# Substitutions in a nanobody against a hydrogenase maturation protease

The target is a bacterial hydrogenase maturation protease of family A31.

Target sequence: MKTAIMGFGNPVRSDDAVGIYVIEELRKKLPETEDISIFDMGTAAFEVLFGLKGHDRIILVDAVLNSNEPVGTLFKVPAEEVMKAPQDDPMVFLHGMKWDQALSYTKKIMQDEYPEDIQVYLVAIENTKLEVDLSDEVKDAGDKIVQHILEDLKLPIPS

Starting nanobody (both chains numbered sequentially, with no antibody scheme): DVQLVESGGGLVQPGGSLRLSCAASGRNFSKRNMGWFRQAPGKAREFVVAILRRVIIEDAVSLEGRFTISRDNAKNTVYLQINSLRPEDTAVYYCASVDPGGGITRSALEKYGYWGQGTLVTVSS

The two are predicted to dock like this:
């Protein structure tokens, strides 16, 4: 089973860097092998196609604004829920994700090669000021995502 | 109107595990935001975890990954799996739900939710 883990965010925009933080922590804990690929996507959401190609399981990590939840709230979302949320749905805030549109486009292109197992981790944020540090709440959420990803890969949980 | 009935509480040893259940009456269970809260003696009620359809909502600070929510739409039931129980997990655990079309926020559950009677979990110290 080949797994791609993609982190999104802007590393100089405070809490918008949480996806990048998670990727960096995972690189410390996981070998990049033929079975596990870790991608720093930055803000290049449309390039998600390159991460999907050749992988069976996809994990996306990003921040989300306007969720109406406290900072640091963690959402575990199958990508299908992001792509299919109606406009009158309580989860309409998910439609603002730019990789959402890229996934929809990629699904049309890849057809039968499109991986169906795509799990998204989102962290509720408010602070996107030009800063390099995560808030404590968002860092804690990032650490929890790392734990969830290790569990999803059925690997030992670091203490 | 919906009725929520929690069960599965009891006395457990530290380090043990417990699975709480919340049986819900009514239609459209699969579309409802369902959540777990807890209230320790002398403390304010706090959010544990919630689920709307297939989306899980967690508070990163308070949970440490020991609390897992799941739902069984065929049984109109939501579960809370609690692992590695600690004395500070001693509390009454409440199930809550909002009507379909309500918000997914913990604030929506707190302000507009239907609540069960709660089930007591006691972790011996």
């Amino acid at each position: 089973m080949k797994t791609a883990i993609m982190g999104f965010g802007n590393p100089v925009r405070s809490d918008d860097a949480v996806g990048i933080y998670v990727i960096e922590e995972l690189r410390k804990k996981l070998p990049e092998t033929e079975d596990i690929s870790i991608f720093d996507m930055g803000t290049a959401a449309f390039e998600v196609l390159f991460g999907l190609k050749g992988h069976d399981r996809i994990i996306l990590v990003d921040a989300v604004l306007n969720s109406n939840e406290p900072v640091g709230t963690l959402f575990k979302v199958p990508a299908e829920e992001v792509m299919k949320a109606p406009q009158d749905d309580p989860m309409v805030f998910l439609h603002g994700m730019k990789w959402d549109q890229a996934l929809s486009y990629t699904k049309k292109i890849m057809q039968d090669e499109y991986p169906e197992d795509i799990q998204v981790y989102l962290v509720a944020i408010e602070n996107t000021k030009l800063e390099v540090d995560l808030s404590d709440e968002v860092k804690d959420a990032g650490d929890k995502i790392v734990q969830h990803i290790l569990e999803d890969l059925k690997l030992p949980i670091p203490s | 109107d919906v009725q929520l009935v929690e069960s599965g509480g009891g006395l457990v040893q530290p380090g043990g595990s417990l699975r709480l259940s919340c049986a819900a009456s009514g239609r459209n269970f699969s579309k409802r935001n369902m959540g777990w809260f807890r209230q320790a003696p002398g403390k304010a009620r706090e959010f544990v975890v919630a689920i709307l359809r297939r989306v899980i909502i967690e508070d990163a600070v308070s949970l440490e990954g020991r609390f897992t929510i799941s739902r069984d739409n065929a049984k109109n039931t939501v579960y809370l799996q609690i692992n590695s129980l600690r004395p500070e997990d001693t509390a009454v655990y409440y199930c809550a739900s909002v009507d379909p079309g309500g918000g997914i926020t913990r604030s929506a559950l707190e302000k507009y939710g239907y609540w069960g009677q709660g089930t007591l979990v006691t972790v011996s110290s």

The structures and binding effects below, however plausible, are computed rather than measured.

## Trial 1: R53G and T105S

The binder's R53, in CDR2, forms salt bridges with target E81 and D89. Its T105, in CDR3, rests against target N68 and E69, with a backbone hydrogen bond to the latter. Relative to the starting parent sequence, the pair seems to strongly disfavor complex formation in the model. No reliable pose emerges, plausibly because glycine gives up both salt bridges. The parent sequence stays.

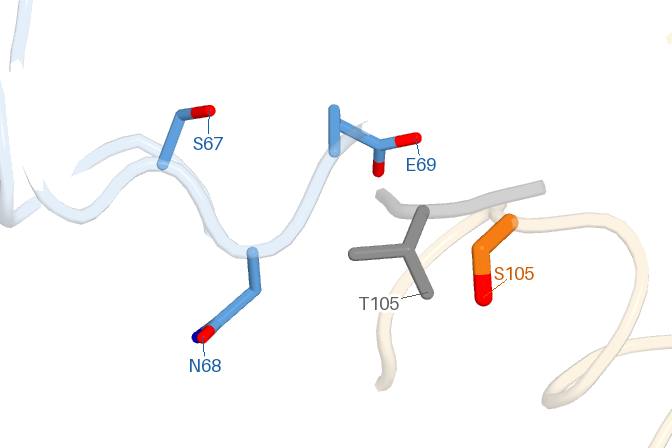
T105S beside target S67, N68 and E69, with the old side chain gray, the new one orange and target residues blue. Here and below, any dashes link polar atoms that lie close in one sampled model; the description keeps to bonds found in a majority of the models.

## Trial 2: I57T and G101L

In CDR2, I57 leans on target F75, while G101 in CDR3 grazes target P90. By the model's reckoning, this variant is a much weaker binder than the parent sequence and is dropped. Its placement is uncertain. Threonine may cover the aromatic ring poorly, or leucine may restrict CDR3.

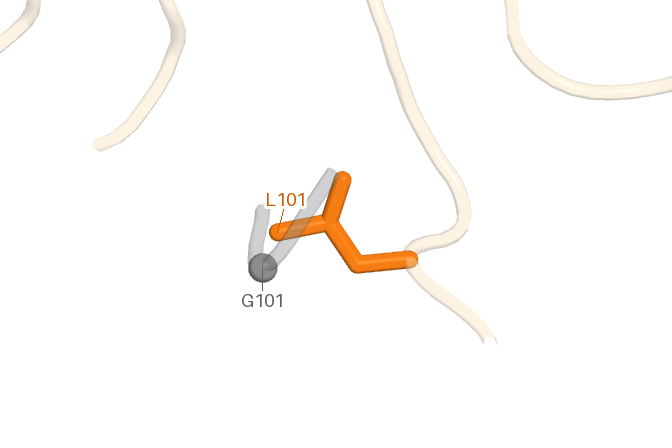
G101L laid onto the parent's pose, with no target residue near enough to draw.

## Trial 3: R54F and D59N

The binder's R54 lies against target P78 and E81 and pairs with E80. D59, also in CDR2, has no lasting target contact. Following these substitutions, the predicted complex is far less stable, so neither is kept. There is no dependable pose to inspect, but a phenyl ring probably suits the acidic patch poorly.

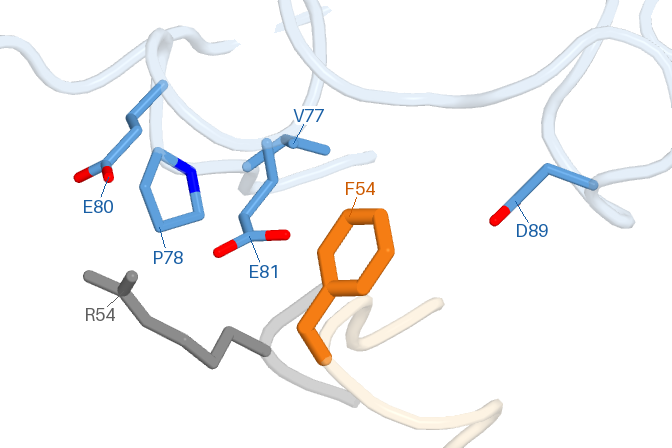
R54F with target V77, P78, E80, E81 and D89.

## Trial 4: R53N and R106F

Binder R53 pairs with target E81 and D89. R106, in CDR3, holds target E69 by a salt bridge and a backbone hydrogen bond, touches P70 and hydrogen-bonds to T73. Against the parent sequence, the pair likely loses on predicted binding and is discarded.

N53 only brushes target E81, while F106 keeps the backbone bond and contacts target E69 and M91. Binder S107 gains hydrogen bonds to E69 as T105 loses one, which apparently cannot offset the missing charge pairs.

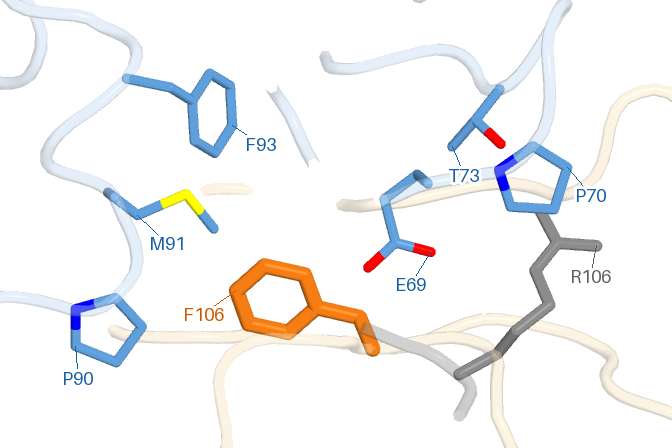
R106F with target E69, P70, T73, P90, M91 and F93.

## Trial 5: I57L and T105S

Binder I57 contacts target F75, and T105 sits against target N68 and E69. With both substitutions applied, predicted binding is enhanced, and this becomes the parent sequence.

L57 reaches target E69 and T73 as well as F75, S105 only skims E69, and binder I104 gains contact with F75. Leucine's broader coverage may explain the gain, though neither change is isolated. S105 is tolerated here, which points to R53G as the problem in trial 1.

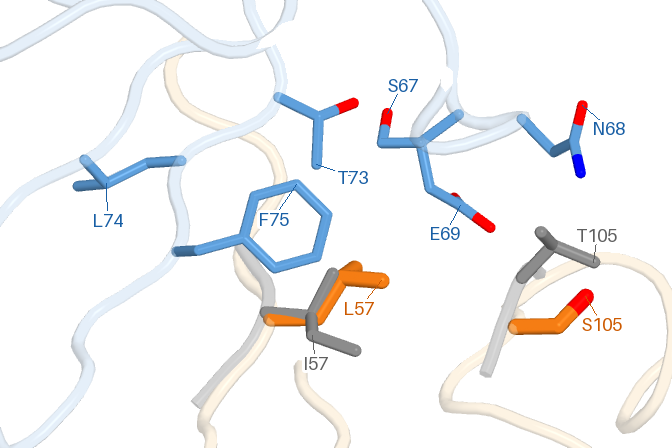
I57L and T105S with target S67, N68, E69, T73, L74 and F75.

## Trial 6: V55M and E58Q

In CDR2, V55 nestles among target V77, E81 and M91, while E58 lies against target L74 and pairs with it backbone to backbone. The modelled interface is likely far worse than that of the parent sequence, which stays. No convincing pose is found. Methionine may be too large for the valine's space, or the glutamate's charge may matter.

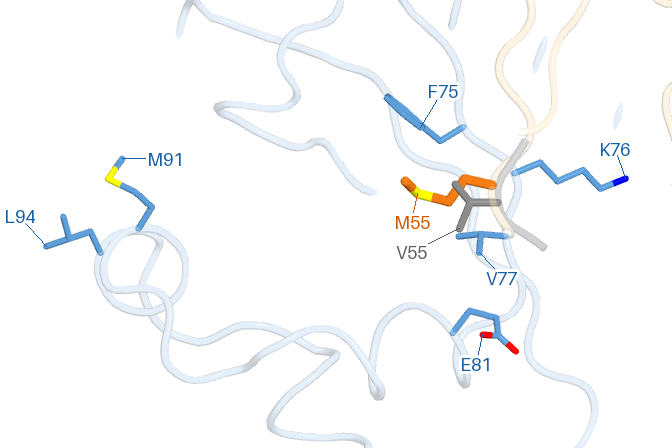
V55M with target F75, K76, V77, E81, M91 and L94.

## Trial 7: R53N and I56T

Binder R53 bridges target E81 and D89, close to the like-charged K84. I56 in CDR2 shares a main-chain hydrogen bond with target K76. Relative to the parent sequence, the pair is predicted to strongly disfavor complex formation and is dropped. The binder cannot be placed reliably. Losing R53 is again a plausible cause, though threonine may contribute.

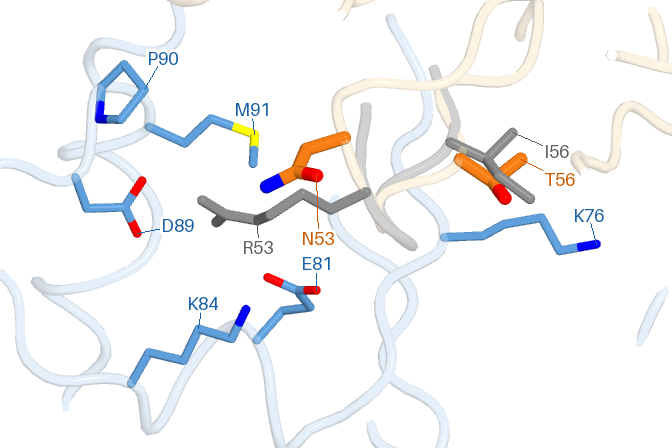
R53N and I56T laid onto the parent's pose, with target K76, E81, K84, D89, P90 and M91.

## Trial 8: R54H and G103F

Binder R54 touches target P78 and pairs with E80, and G103 in CDR3 grazes target P90 and M91. By the model's reckoning, this is a much weaker binder, so the parent sequence stands. Without a trustworthy pose, the cause could be either a ring at 54 or new bulk at 103.

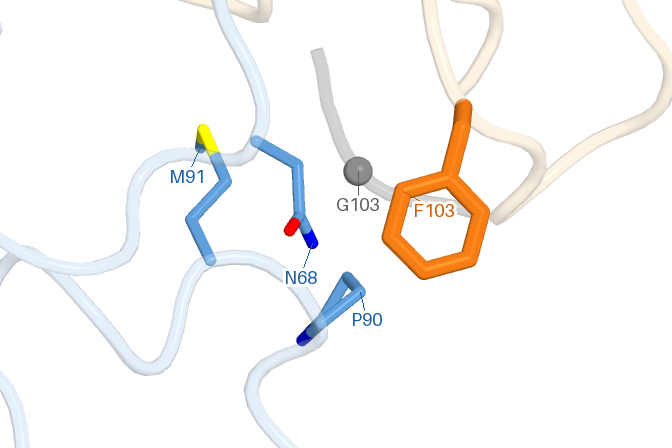
G103F laid onto the parent's pose, with target N68, P90 and M91.

## Trial 9: N33A

N33, in CDR1, makes no persistent contact with the target. Following N33A, the predicted complex is more stable, and the substitution is carried forward.

Alanine makes no steady contact either. Elsewhere, binder R53 gains contact with target P86, R54 with target E81, and S105 hydrogen-bonds to target E69, while I104 leaves target F75. The effect is presumably indirect, perhaps through how the loops settle.

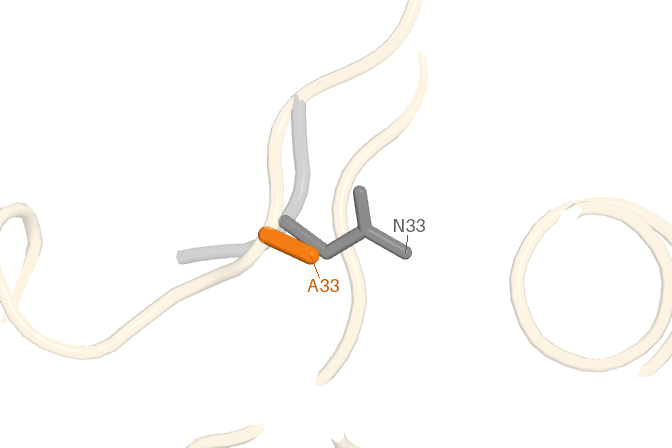
N33A, with no target residue near enough to draw.

## Trial 10: V55I

Binder V55 sits among target V77, E81 and M91. Against the parent sequence, V55I likely loses on predicted binding and is not kept.

Isoleucine touches the same residues, but binder R53 leaves target P86 and R54 loses a backbone hydrogen bond to target E81. The extra carbon may shift CDR2, at a cost that new contacts from E58 and D59 to target K144 do not repay.

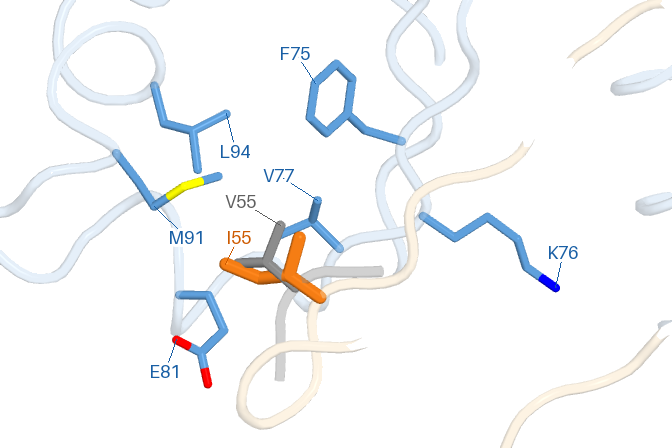
V55I with target F75, K76, V77, E81, M91 and L94.

## Trial 11: L57M and G101K

Binder L57 covers target E69, T73 and F75, and G101 lightly touches target P90. With both substitutions applied, predicted binding is greatly enhanced, giving a new parent sequence.

Both positions keep the same partners, and binder S105 loses its hydrogen bond to target E69, so the contacts do not explain the gain. Flexible methionine may fit F75 better, or lysine may complement the target's acidic surface.

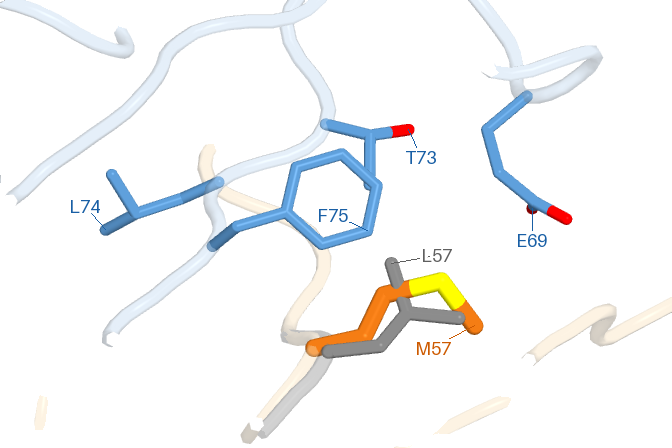
L57M with target E69, T73, L74 and F75.

## Trial 12: R53Y

Binder R53 lies against target E81 and P86 and forms salt bridges with E81 and D89. The computed interface for R53Y is likely far worse than that of the parent sequence, which stays.

Tyrosine contacts target M91 instead, binder R54 loses its backbone bond to target E81, and I104 leaves target F93. A neutral ring apparently cannot replace a positive charge between two carboxylates.

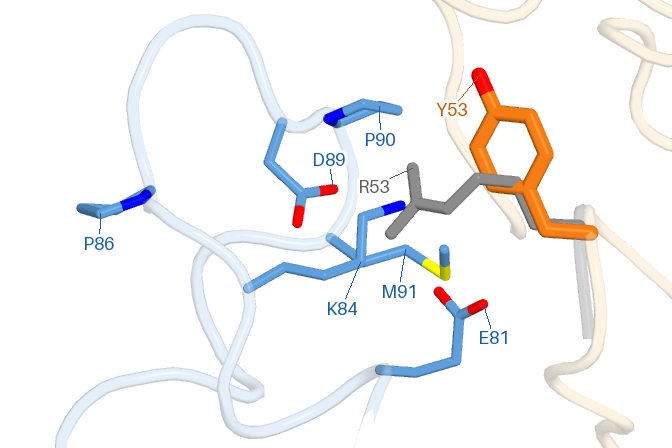
R53Y with target E81, K84, P86, D89, P90 and M91.

## Trial 13: R54G and I104L

Binder R54 touches target P78, pairs with E80 and E81, and makes a backbone hydrogen bond to E81. I104 in CDR3 rests on target M91 and F93. Relative to the parent sequence, the pair seems to leave modelled complex formation about unchanged and is not adopted.

G54 scarcely reaches the target, while L104 contacts target F75 and M91. Either the R54 salt bridges are worth little, or leucine compensates for them.

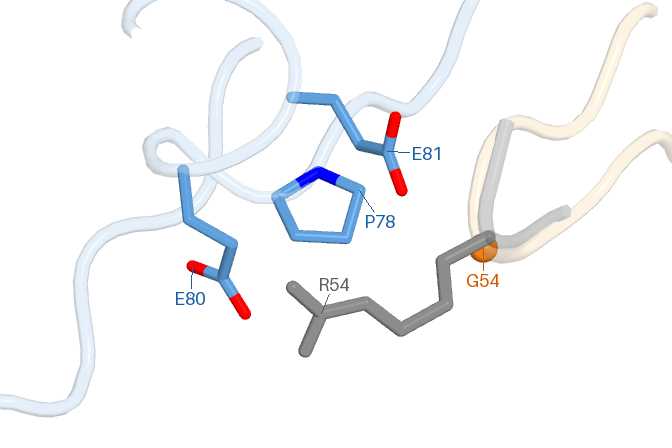
R54G with target P78, E80 and E81.

## Trial 14: R53T and I104Y

Binder R53 bridges target E81 and D89, and I104 contacts target M91 and F93. By the model's reckoning, the variant binds far more weakly than the parent sequence and is dropped. T53 only brushes target E81 and M91, and Y104 lies on target P90 and M91. The lost salt bridges are a likely cause, with tyrosine's share unknown.

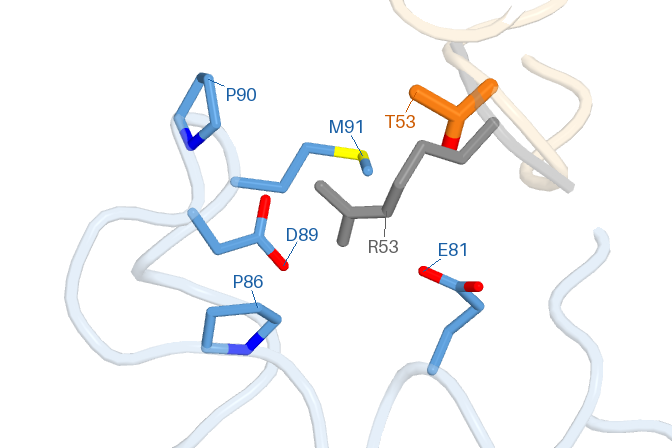
R53T with target E81, P86, D89, P90 and M91.

## Trial 15: G103I and I104V

Binder G103 skims target P90 and M91, next to I104 on target M91 and F93. Following these substitutions, the predicted complex is far less stable, and neither is kept. I103 meets target N68 and V104 meets target P90, suggesting that CDR3 slips off its hydrophobic patch.

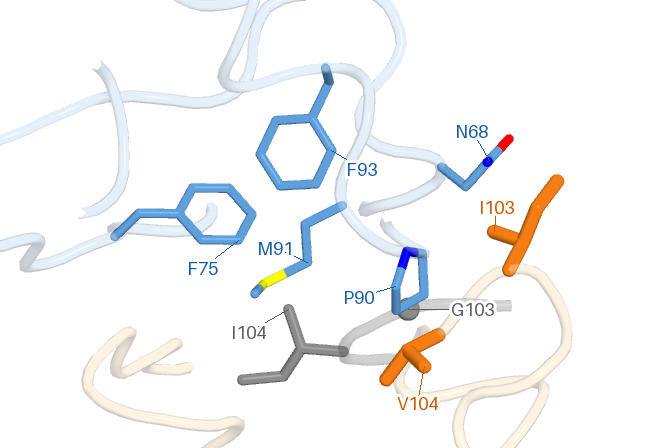
G103I and I104V with target N68, F75, P90, M91 and F93.

## Trial 16: S105M

Binder S105 makes only glancing contact with target E69. Against the parent sequence, S105M likely loses on predicted binding and is discarded. Methionine's contact is just as slight, so the cause is unclear. It may add hydrophobic bulk with nowhere to bury it.

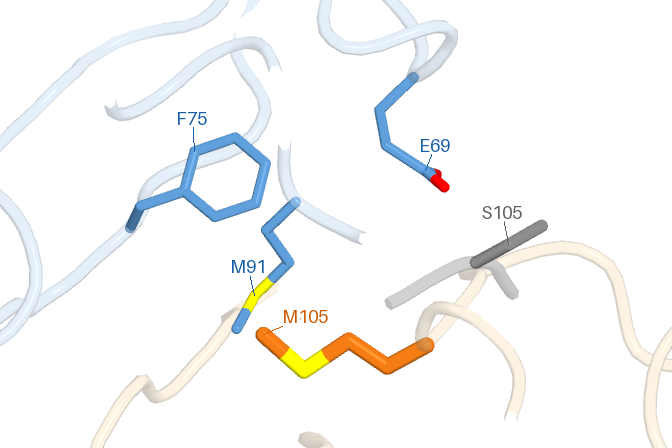
S105M with target E69, F75 and M91.

## Trial 17: R106S

Binder R106 forms a salt bridge with target E69, leans on P70 and hydrogen-bonds to T73. With R106S applied, binding is predicted to be reduced, and the parent sequence stays. Serine keeps the backbone bond to E69 and adds another hydrogen bond there. Like phenylalanine, it loses the salt bridge and the P70 and T73 contacts, so charge and reach probably matter.

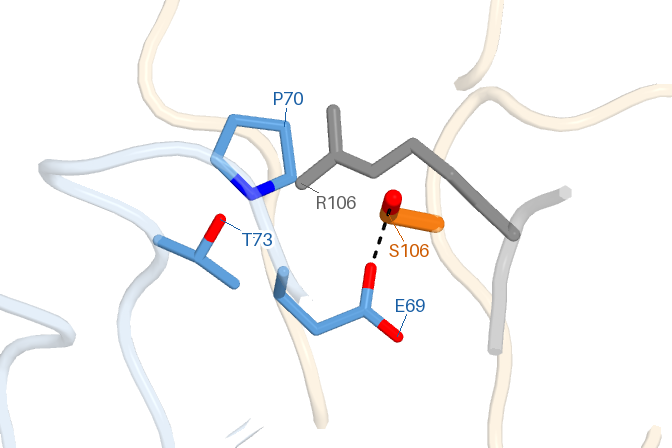
R106S with target E69, P70 and T73.

## Trial 18: R54Y

Binder R54 contacts target P78 and pairs with E80 and E81. The predicted interface for R54Y is likely far worse than that of the parent sequence, so it is dropped.

Tyrosine still touches P78 and E81 but loses the salt bridges and backbone bond, and binder R53, V55 and I104 also shed contacts. Since glycine is tolerated alongside I104L, an ill-fitting ring may matter as well as charge.

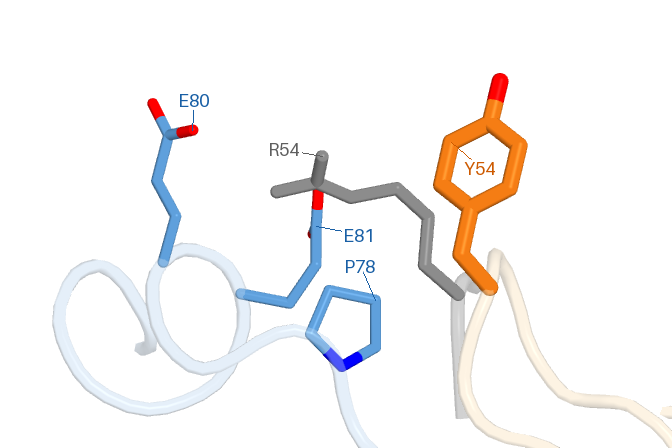
R54Y with target P78, E80 and E81.

## The resulting design and what the target wants

The best design carries N33A, I57M, G101K and T105S and is predicted to bind far better than the starting nanobody.

Final sequence: DVQLVESGGGLVQPGGSLRLSCAASGRNFSKRAMGWFRQAPGKAREFVVAILRRVIMEDAVSLEGRFTISRDNAKNTVYLQINSLRPEDTAVYYCASVDPKGGISRSALEKYGYWGQGTLVTVSS

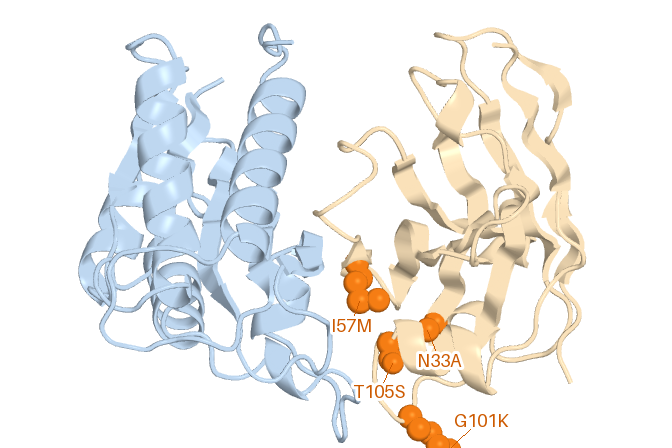
The final complex, with the target pale blue, the binder pale orange and side chains that differ from the start as orange spheres.

The predictions favor a CDR2 that runs along the target's strand, with binder I56 and E58 bonded to the backbone of target K76 and L74. They favor arginine at 53, facing target E81 and D89, and at 106, facing target E69. Arginine also suits 54, though it appears less essential there.

The preferred hydrophobic residues are a compact valine at 55, methionine at 57 over target F75, and isoleucine or perhaps leucine at 104 on target M91. M57 is supported only together with K101. Away from the main contacts, the model prefers alanine to asparagine at 33 and serine to methionine at 105.

The predictions argue against replacing R53 or R106, putting a ring at 54, or enlarging V55. Bulk at G103 also looks unfavorable, although it is only tested alongside other substitutions.